# A nanobody against an AlpA family phage regulatory protein

The starting design was a 122-residue nanobody modelled against an AlpA family phage regulatory protein from Pseudomonadota. All structures and outcomes here were computed, and none has been tested experimentally.

Target: MSDTKSSPRSDVWSQRTGYVRLADILAPAGPLPIGRSTWWQGVRDGRYPKPVKLGPRITAWRVADVLKLIEQGVS

Starting nanobody: EVQLQASGGGLVQAGGSLRLSCAASGSGFSILSMAWYRQSPGKERELVAKSSILGITYADSVKGRFTISNDAAKNTVDLQMNSLKPEDTAVYYCNARLLLTPDSPLGAPDVWGQGTQVTVSS

In silico complex, binder last:
């Protein structure tokens, strides 16, 4: 594609590294239309990704894991 | 450090349209999302639309009327607001939320732009 005048610096939205908190995953602020209790049940059941503790009160998920889940659909 | 500059607000009659723009500048950061929030007097700030690495989200009250989009040439996130109603009257704020990293676990905090007034007259 010859549209090289456009800056691809918006590539920051394609990054697959870093971490997100649950509020950024679930509706209404995030894209997944499920509730918090359903999410945690899925985590316990191994259907949803396990969290990472980034600090004593900081529970987060790897962006890559959440994107993979979104691509395959939730159940 | 990230800085956000918002523009495009104003006064418009009901049924009209406005386009808001938010430009992100700075270095040394990765953005999870850029979003528009709004706040009416006496109410809490509410999400209007978010463009995120995880997807796009709209408030129910604006679906089908507002569209959020990226402008890669300008490194901006725009909000096209159509079929405006008096209930859309508010101060609109641009927000960028940064990705968390192991080196900054307590929050790359939200970055906020200046508010811009949108007034929809009946």
């Amino acid at each position: 594609m010859s549209d090289t005048k456009s800056s691809p610096r918006s590539d920051v939205w394609s990054q697959r590294t870093g971490y997100v908190r649950l509020a950024d995953i679930l509706a209404p602020a995030g894209p997944l239309p499920i509730g918090r209790s359903t999410w945690w049940q899925g985590v316990r059941d191994g259907r949803y990704p396990k969290p990472v503790k980034l600090g004593p009160r900081i529970t987060a998920w790897r962006v890559a894991d959440v994107l993979k889940l979104i691509e395959q659909g939730v159940s | 450090e990230v800085q956000l500059q918002a523009s495009g607000g104003g006064l418009v009659q009901a049924g009209g349209s406005l386009r808001l723009s938010c430009a992100a500048s700075g270095s040394g950061f990765s953005i999870l999302s850029m979003a528009w929030y709004r706040q009416s007097p006496g109410k809490e700030r509410e999400l209007v639309a978010k463009s995120s690495i995880l997807g796009i989200t709209y408030a129910d009250s604006v679906k089908g009327r507002f569209t959020i989009s990226n402008d890669a040439a300008k490194n901006t996130v725009d909000l096209q607001m159509n079929s405006l109603k008096p209930e859309d009257t508010a101060v609109y704020y641009c927000n960028a939320r940064l990705l968390l990293t192991p080196d900054s676990p307590l929050g790359a905090p939200d970055v906020w732009g200046q508010g811009t007034q949108v007034t929809v007259s009946s």

Numbering runs sequentially along each chain, without an antibody scheme. Nanobody residues Met34, Ile53, Asn70 and Val77 gathered around target Trp13. CDR2 reached the target's helices, CDR3 lay against target Tyr19, and nanobody Arg97 formed a salt bridge with target Asp24. Each round mutated the nanobody and compared the result with the reference, the best design up to that point.

## Round 1: Leu32 to Gly

Leu32 in CDR1, which rested on target Val20 and Asp24, became glycine. Predicted binding was essentially unchanged, and the starting design remained the reference. Glycine only grazed target Trp13, so the leucine's contacts apparently contributed little.

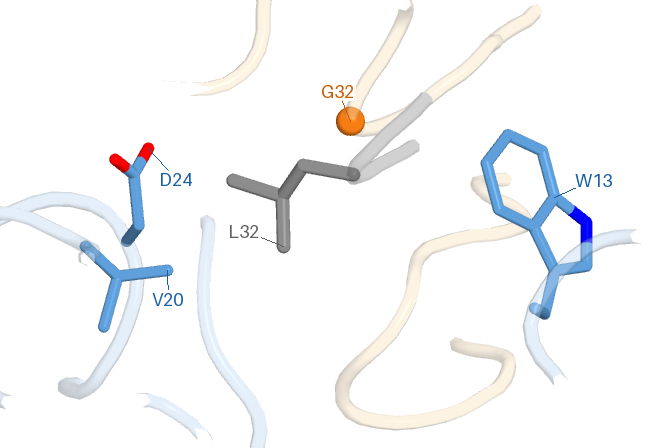
Leu32 to Gly near target Trp13, Val20 and Asp24, with the old side chain gray, the new orange and the target blue. Throughout, dashed lines are the polar contacts of just the one model drawn; some don't hold up in repeat predictions, and the text doesn't count them.

## Round 2: Ser51 to Arg

Ser51 in CDR2 had only brushed target Trp13. With arginine there, the nanobody was predicted to bind more tightly, and this became the reference.

Arg51 lay against the tryptophan, while the framework gained backbone hydrogen bonds from Ala72 to target Val12 and from Lys74 to target Trp13. Arginine's long chain and flat, charged tip suit an aromatic ring, and may have steadied this target loop against the framework.

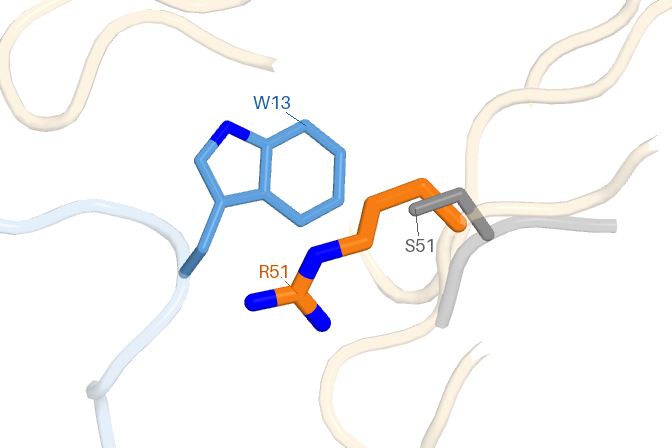
Ser51 to Arg beside target Trp13.

## Round 3: Leu54 to Met

The nanobody's Leu54, in CDR2, sat among target Ile25, Pro31, Val66, Leu67 and Ile70. Methionine was predicted to impair binding and was dropped. It retained only Pro31 and Ile70, and the framework hydrogen bonds disappeared. A branched leucine probably filled this hydrophobic pocket better than a flexible, unbranched chain.

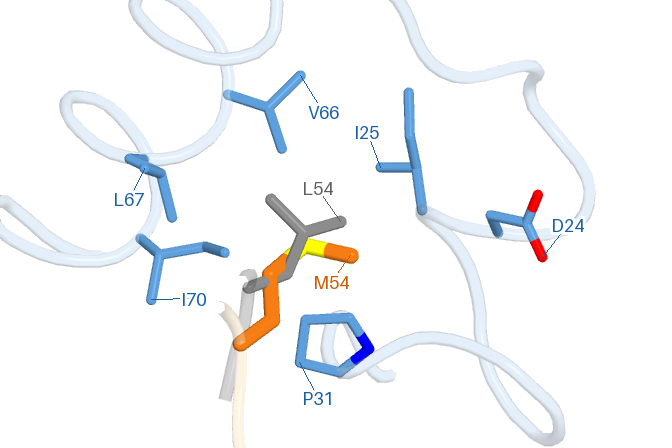
Leu54 to Met among target Ile25, Pro31, Val66, Leu67 and Ile70.

## Round 4: Gly107 to Gln

Gly107 in CDR3, marginally in contact with target Arg21, became glutamine. Predicted binding stayed about level, and the reference stood. Glutamine made no firmer contact, and nanobody Pro105 left target Leu54 without evident cost.

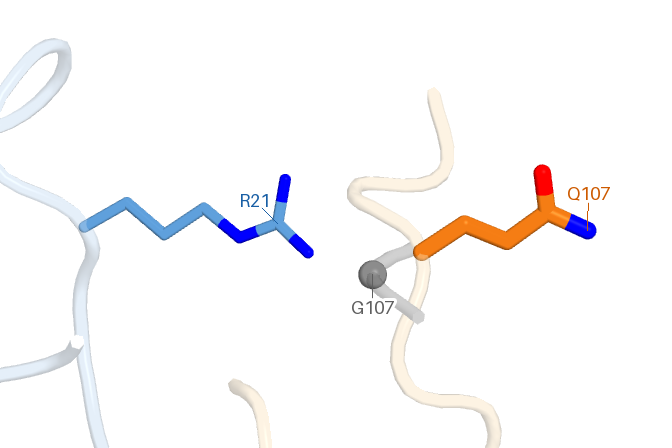
Gly107 to Gln near target Arg21.

## Round 5: Leu99 to Ser

Leu99 in CDR3 leaned on target Gln15. Replacing it with serine was predicted to destabilize the complex, so leucine stayed.

Serine found no stable partner. Nanobody Lys50 gained a salt bridge to target Asp24, but the framework hydrogen bonds went, as did Pro102's contact with target Tyr19. The leucine may have braced the surrounding interface.

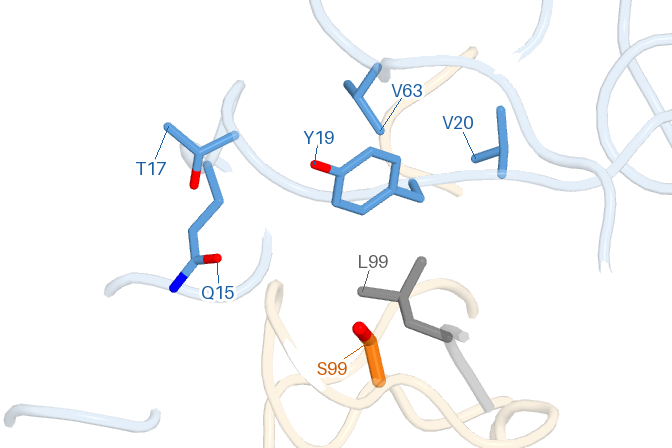
Leu99 to Ser near target Gln15, Tyr19 and Val63.

## Round 6: Leu99 to Ala

The same leucine, against target Gln15, next became alanine. This variant was predicted to bind more weakly and was set aside. Alanine scarcely reached target Ser14, and the framework hydrogen bonds were again lost. Since polar and nonpolar small residues both fell short, the missing bulk was the likely cause.

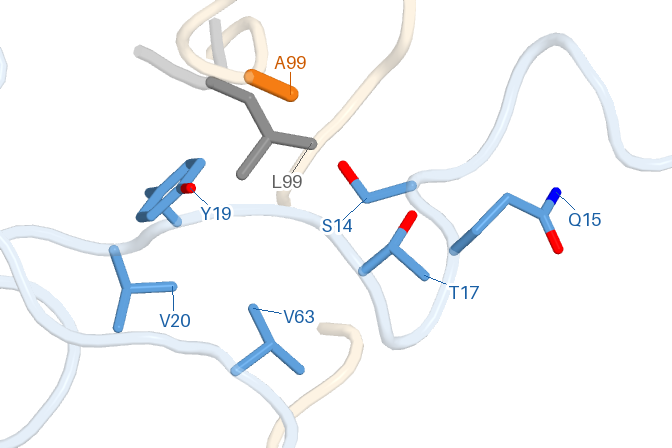
Leu99 to Ala near target Ser14, Gln15 and Val63.

## Round 7: Leu100 to Phe

Leu100 in CDR3 made a backbone hydrogen bond with target Tyr19 and touched target Tyr19, Arg21 and Leu54. Phenylalanine was predicted to diminish binding and was not kept.

The hydrogen bond survived, but the ring traded Arg21 for target Ile58, and nanobody Pro105 left target Leu54. Nanobody Arg97 also came close to target Arg21, suggesting that the larger side chain shifted the loop into charge repulsion.

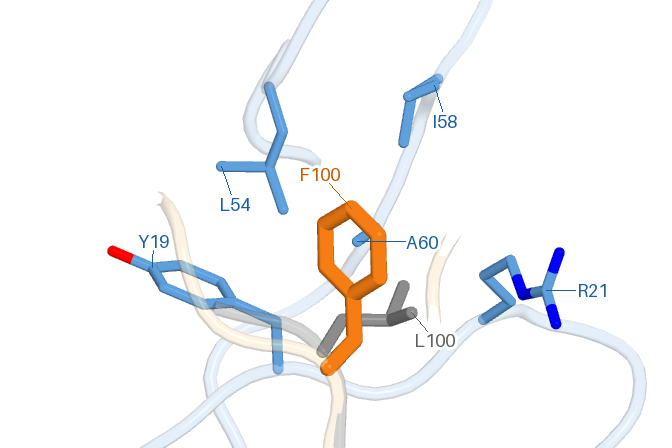
Leu100 to Phe near target Tyr19, Arg21, Leu54 and Ile58.

## Round 8: Leu54 to Met, Thr101 to Ala, Pro105 to Glu, Leu106 to Asn

This round combined the pocket's Leu54 with three CDR3 positions: Thr101 grazed target Tyr19 and Leu54, Pro105 covered target Leu54 and Ile58, and Leu106 touched Ile58. The set was predicted to impair binding severely and was discarded.

No reliable binding mode emerged. Met54 alone had cost less, so the CDR3 mutations probably added harm, perhaps by putting polar groups against hydrophobic strands.

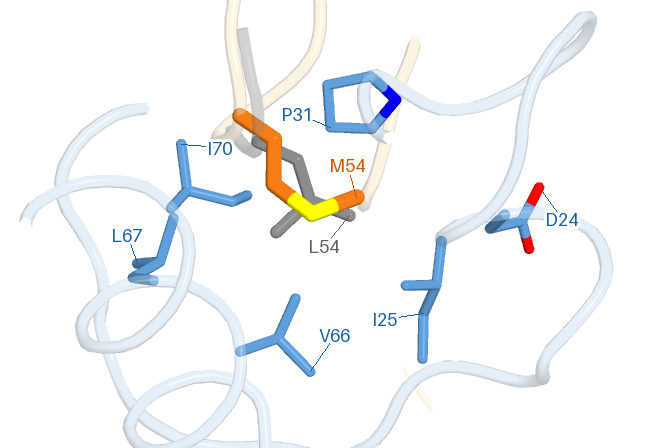
Leu54 to Met with target Ile25, Pro31, Val66, Leu67 and Ile70.

## Round 9: Ser52 to Val

Ser52 in CDR2, barely in reach of target Trp13, became valine. The nanobody was predicted to bind far more weakly and could not be placed with confidence, so serine stayed. Its slight contact does not explain this; a branched side chain may have disturbed the loop's shape.

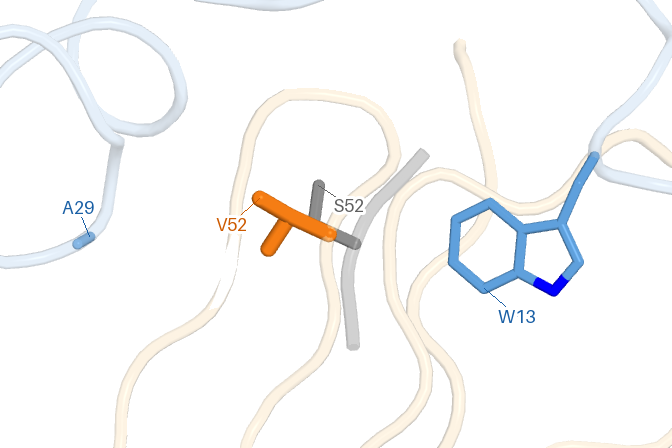
Ser52 to Val near target Trp13 and Ala29.

## Round 10: Arg51 to Phe, Ile53 to Leu, Thr101 to Ser, Pro105 to Leu

Arg51 and Ile53 both touched target Trp13, with Ile53 also reaching target Val63. Thr101 and Pro105 lay by the target's Tyr19 and strands. Together the mutations were predicted to diminish binding, and none was carried forward.

Phe51 and Leu53 still met Trp13, but Leu53 missed Val63, Leu105 missed target Ile58, and the framework hydrogen bonds vanished. No single mutation could be blamed.

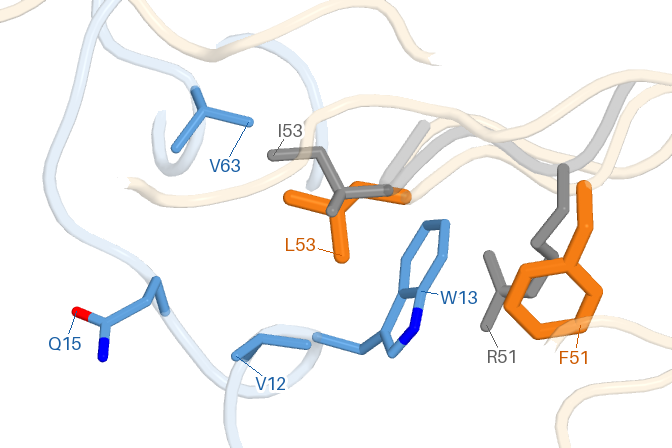
Ile53 to Leu and Arg51 to Phe around target Trp13 and Val63.

## Round 11: Leu99 to Pro, Leu100 to Gln, Pro105 to Phe, Leu106 to Ile

These CDR3 residues spanned target Gln15, Tyr19, Arg21, Leu54 and Ile58. Mutating them together was predicted to destabilize the complex greatly, leaving the reference in place. There was no dependable structure to inspect, though moving a proline and removing hydrophobic bulk could have reshaped the loop.

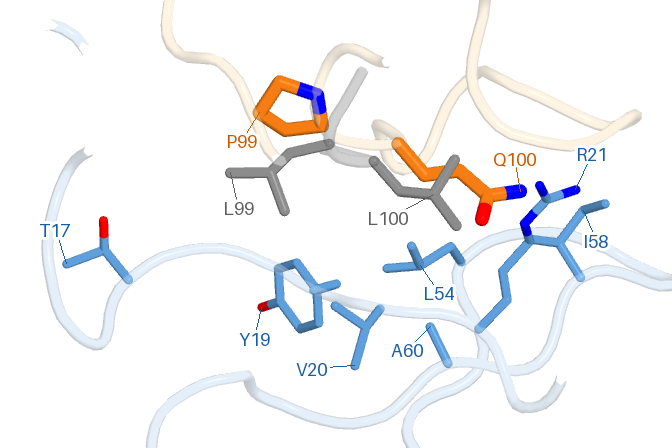
Leu100 to Gln and Leu99 to Pro near target Tyr19, Val20 and Arg21.

## Round 12: Leu100 to Val

Leu100, against target Tyr19, Arg21 and Leu54, was shortened to valine. Binding was predicted to weaken, and leucine was retained. The backbone bond to Tyr19 persisted, but the Arg21 contact and nanobody Pro105's hold on target Leu54 were lost, as with phenylalanine. The site seemed to prefer something of leucine's size.

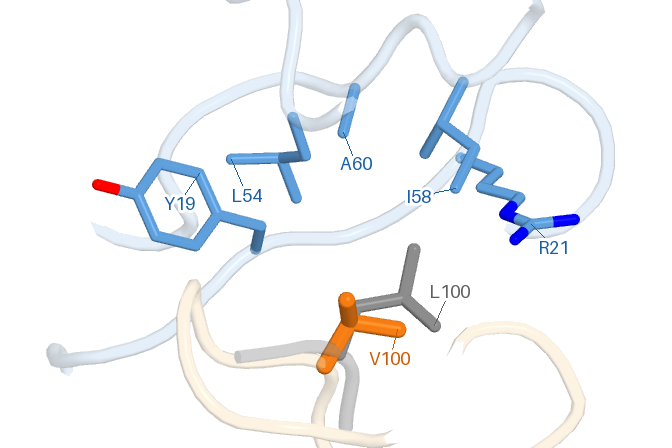
Leu100 to Val near target Tyr19, Arg21 and Leu54.

## Round 13: Thr57 to Ile

Thr57 in CDR2 had no persistent target contact. Isoleucine was predicted to boost binding and joined Arg51 in the new reference. It settled onto target Gly30 and Pro31, probably extending the hydrophobic patch beside nanobody Leu54. Glycine and proline offer a surface that a nonpolar side chain can cover closely.

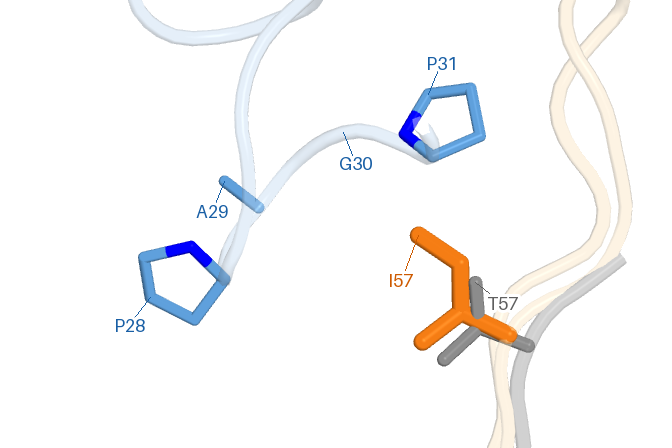
Thr57 to Ile beside target Gly30 and Pro31.

## Round 14: Leu32 to Pro

Leu32, still on target Val20 and Asp24, became proline. This was predicted to impair binding sharply and was rejected.

Proline only skimmed target Trp13, and neighbouring Ile31 lost its contact with that ring. Glycine had shed the leucine's contacts harmlessly in the starting design, so proline's backbone constraint on CDR1 was the likelier problem.

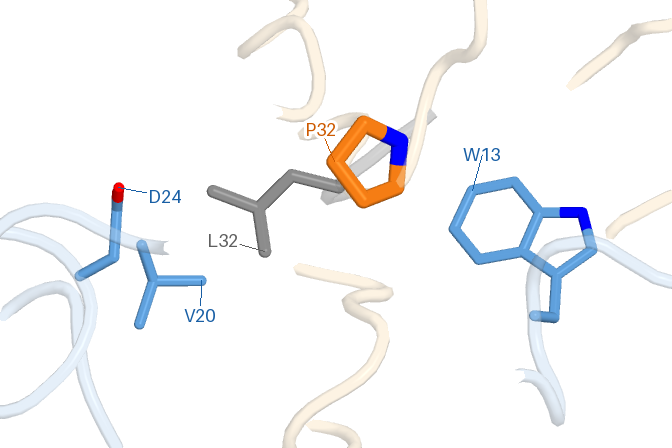
Leu32 to Pro near target Trp13, Val20 and Asp24.

## Round 15: Lys50 to Leu

Lys50 in CDR2 hydrogen-bonded to the backbone of target Ala29. Leucine left predicted binding much the same and was not adopted. It rested against Ala29 instead, so nonpolar contact may have compensated for the hydrogen bond.

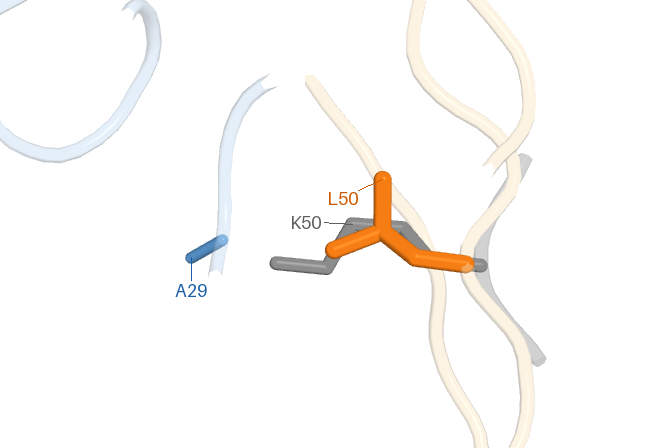
Lys50 to Leu beside target Ala29.

## Round 16: Arg51 to Leu

Arg51, lying on target Trp13, became leucine. The variant was predicted to bind more weakly, so arginine stayed. Leucine still touched the ring, but framework Asn70 no longer did. Simple hydrophobic contact seemed insufficient to replace arginine's reach and charged tip.

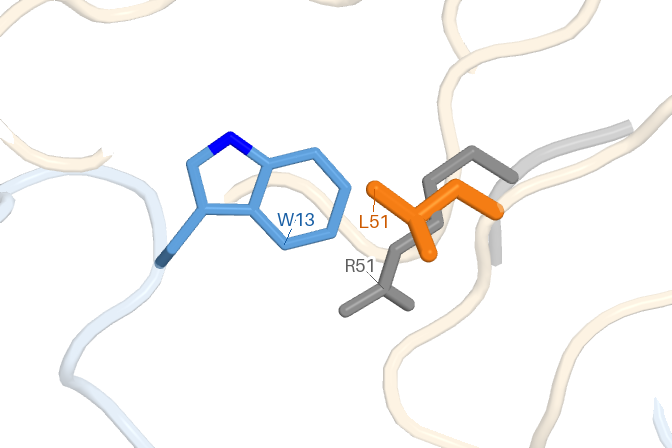
Arg51 to Leu beside target Trp13.

## Round 17: Ser30 to Leu, Arg51 to Gln, Leu54 to Asp, Leu106 to Tyr

Ser30 in CDR1 brushed target Gln15, Arg51 covered target Trp13, Leu54 filled the pocket and Leu106 touched target Ile58. The combination was predicted to diminish binding drastically and was abandoned. No trustworthy arrangement was found. Burying aspartate in a hydrophobic pocket was a plausible cause, although that mutation was not tested alone.

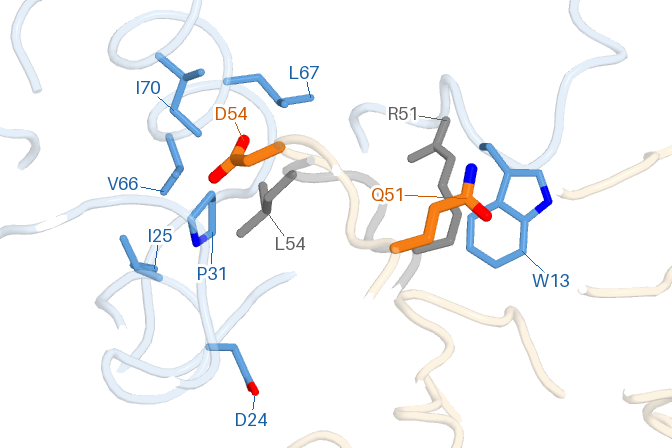
Leu54 to Asp and Arg51 to Gln, laid onto the earlier design's pose, near target Trp13, Ile25, Pro31 and Val66.

## Round 18: Leu106 to Tyr

Leu106, against target Ile58, now became tyrosine on its own. Predicted binding hardly moved, and the reference was unchanged. Tyrosine kept the Ile58 contact, suggesting room for a ring and pointing to the other mutations for the previous round's loss.

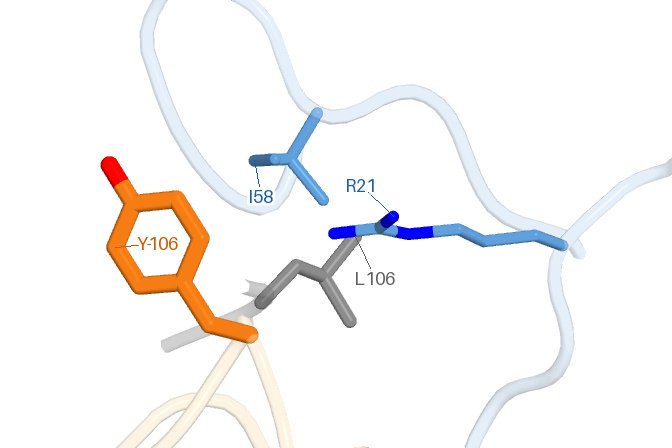
Leu106 to Tyr near target Arg21 and Ile58.

## Round 19: Leu32 to Phe, Ile53 to Leu, Arg97 to Gln, Leu100 to Ile

Leu32 touched target Val20 and Asp24, Ile53 touched target Trp13 and Val63, Arg97 paired with Asp24, and Leu100 lay on target Tyr19, Arg21 and Leu54. Together these mutations were predicted to stabilize the complex, and all were kept.

Phe32 preserved its predecessor's contacts, Leu53 added target Gln15, and Ile100 held Tyr19 and Arg21. Gln97 hydrogen-bonded to Asp24, while nanobody Lys50 took over the salt bridge and Arg51 bonded to Trp13's backbone. Removing a positive charge near Arg21 may have helped, but the credit could not be divided.

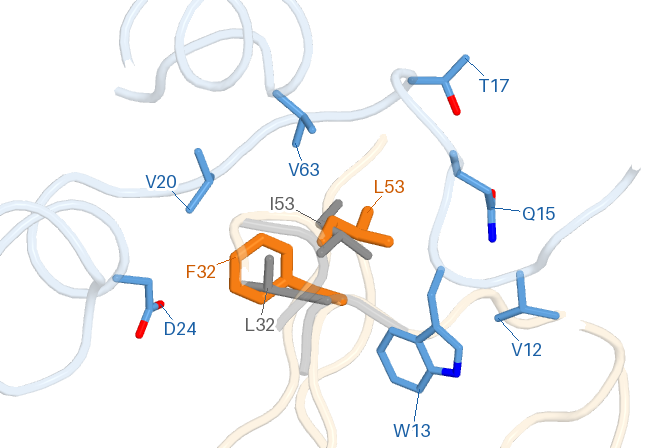
Ile53 to Leu and Leu32 to Phe near target Trp13, Gln15, Val20, Asp24 and Val63.

## The final design

The round 19 design was the best overall, carrying Phe32, Arg51, Leu53, Ile57, Gln97 and Ile100. It was predicted to bind far more tightly than the start, with a confidently modelled interface.

Final nanobody: EVQLQASGGGLVQAGGSLRLSCAASGSGFSIFSMAWYRQSPGKERELVAKRSLLGIIYADSVKGRFTISNDAAKNTVDLQMNSLKPEDTAVYYCNAQLLITPDSPLGAPDVWGQGTQVTVSS

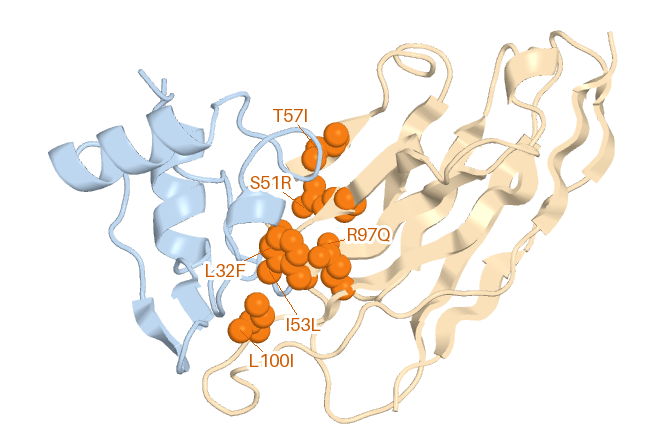
The final complex, with the target pale blue, the nanobody pale orange and side chains that differ from the start as orange spheres.

## What this target wants

The predictions favored enclosing target Trp13, with arginine at nanobody position 51 and framework backbone pairing to target Val12. They favored leucine at 54 for the helical pocket and isoleucine at 57 over target Gly30 and Pro31. In CDR3, they favored leucine's bulk at 99 and leucine or isoleucine at 100, bonded through the backbone to target Tyr19. Target Asp24 ended with Lys50 and Gln97 as polar partners.

Nanobody positions 50, 106 and 107 tolerated the single mutations tried. The predictions argued against proline at 32, leucine at 51, valine at 52, methionine at 54, small residues at 99, and phenylalanine or valine at 100. Less certainly, they disfavored charged or polar groups facing the hydrophobic pocket and strands.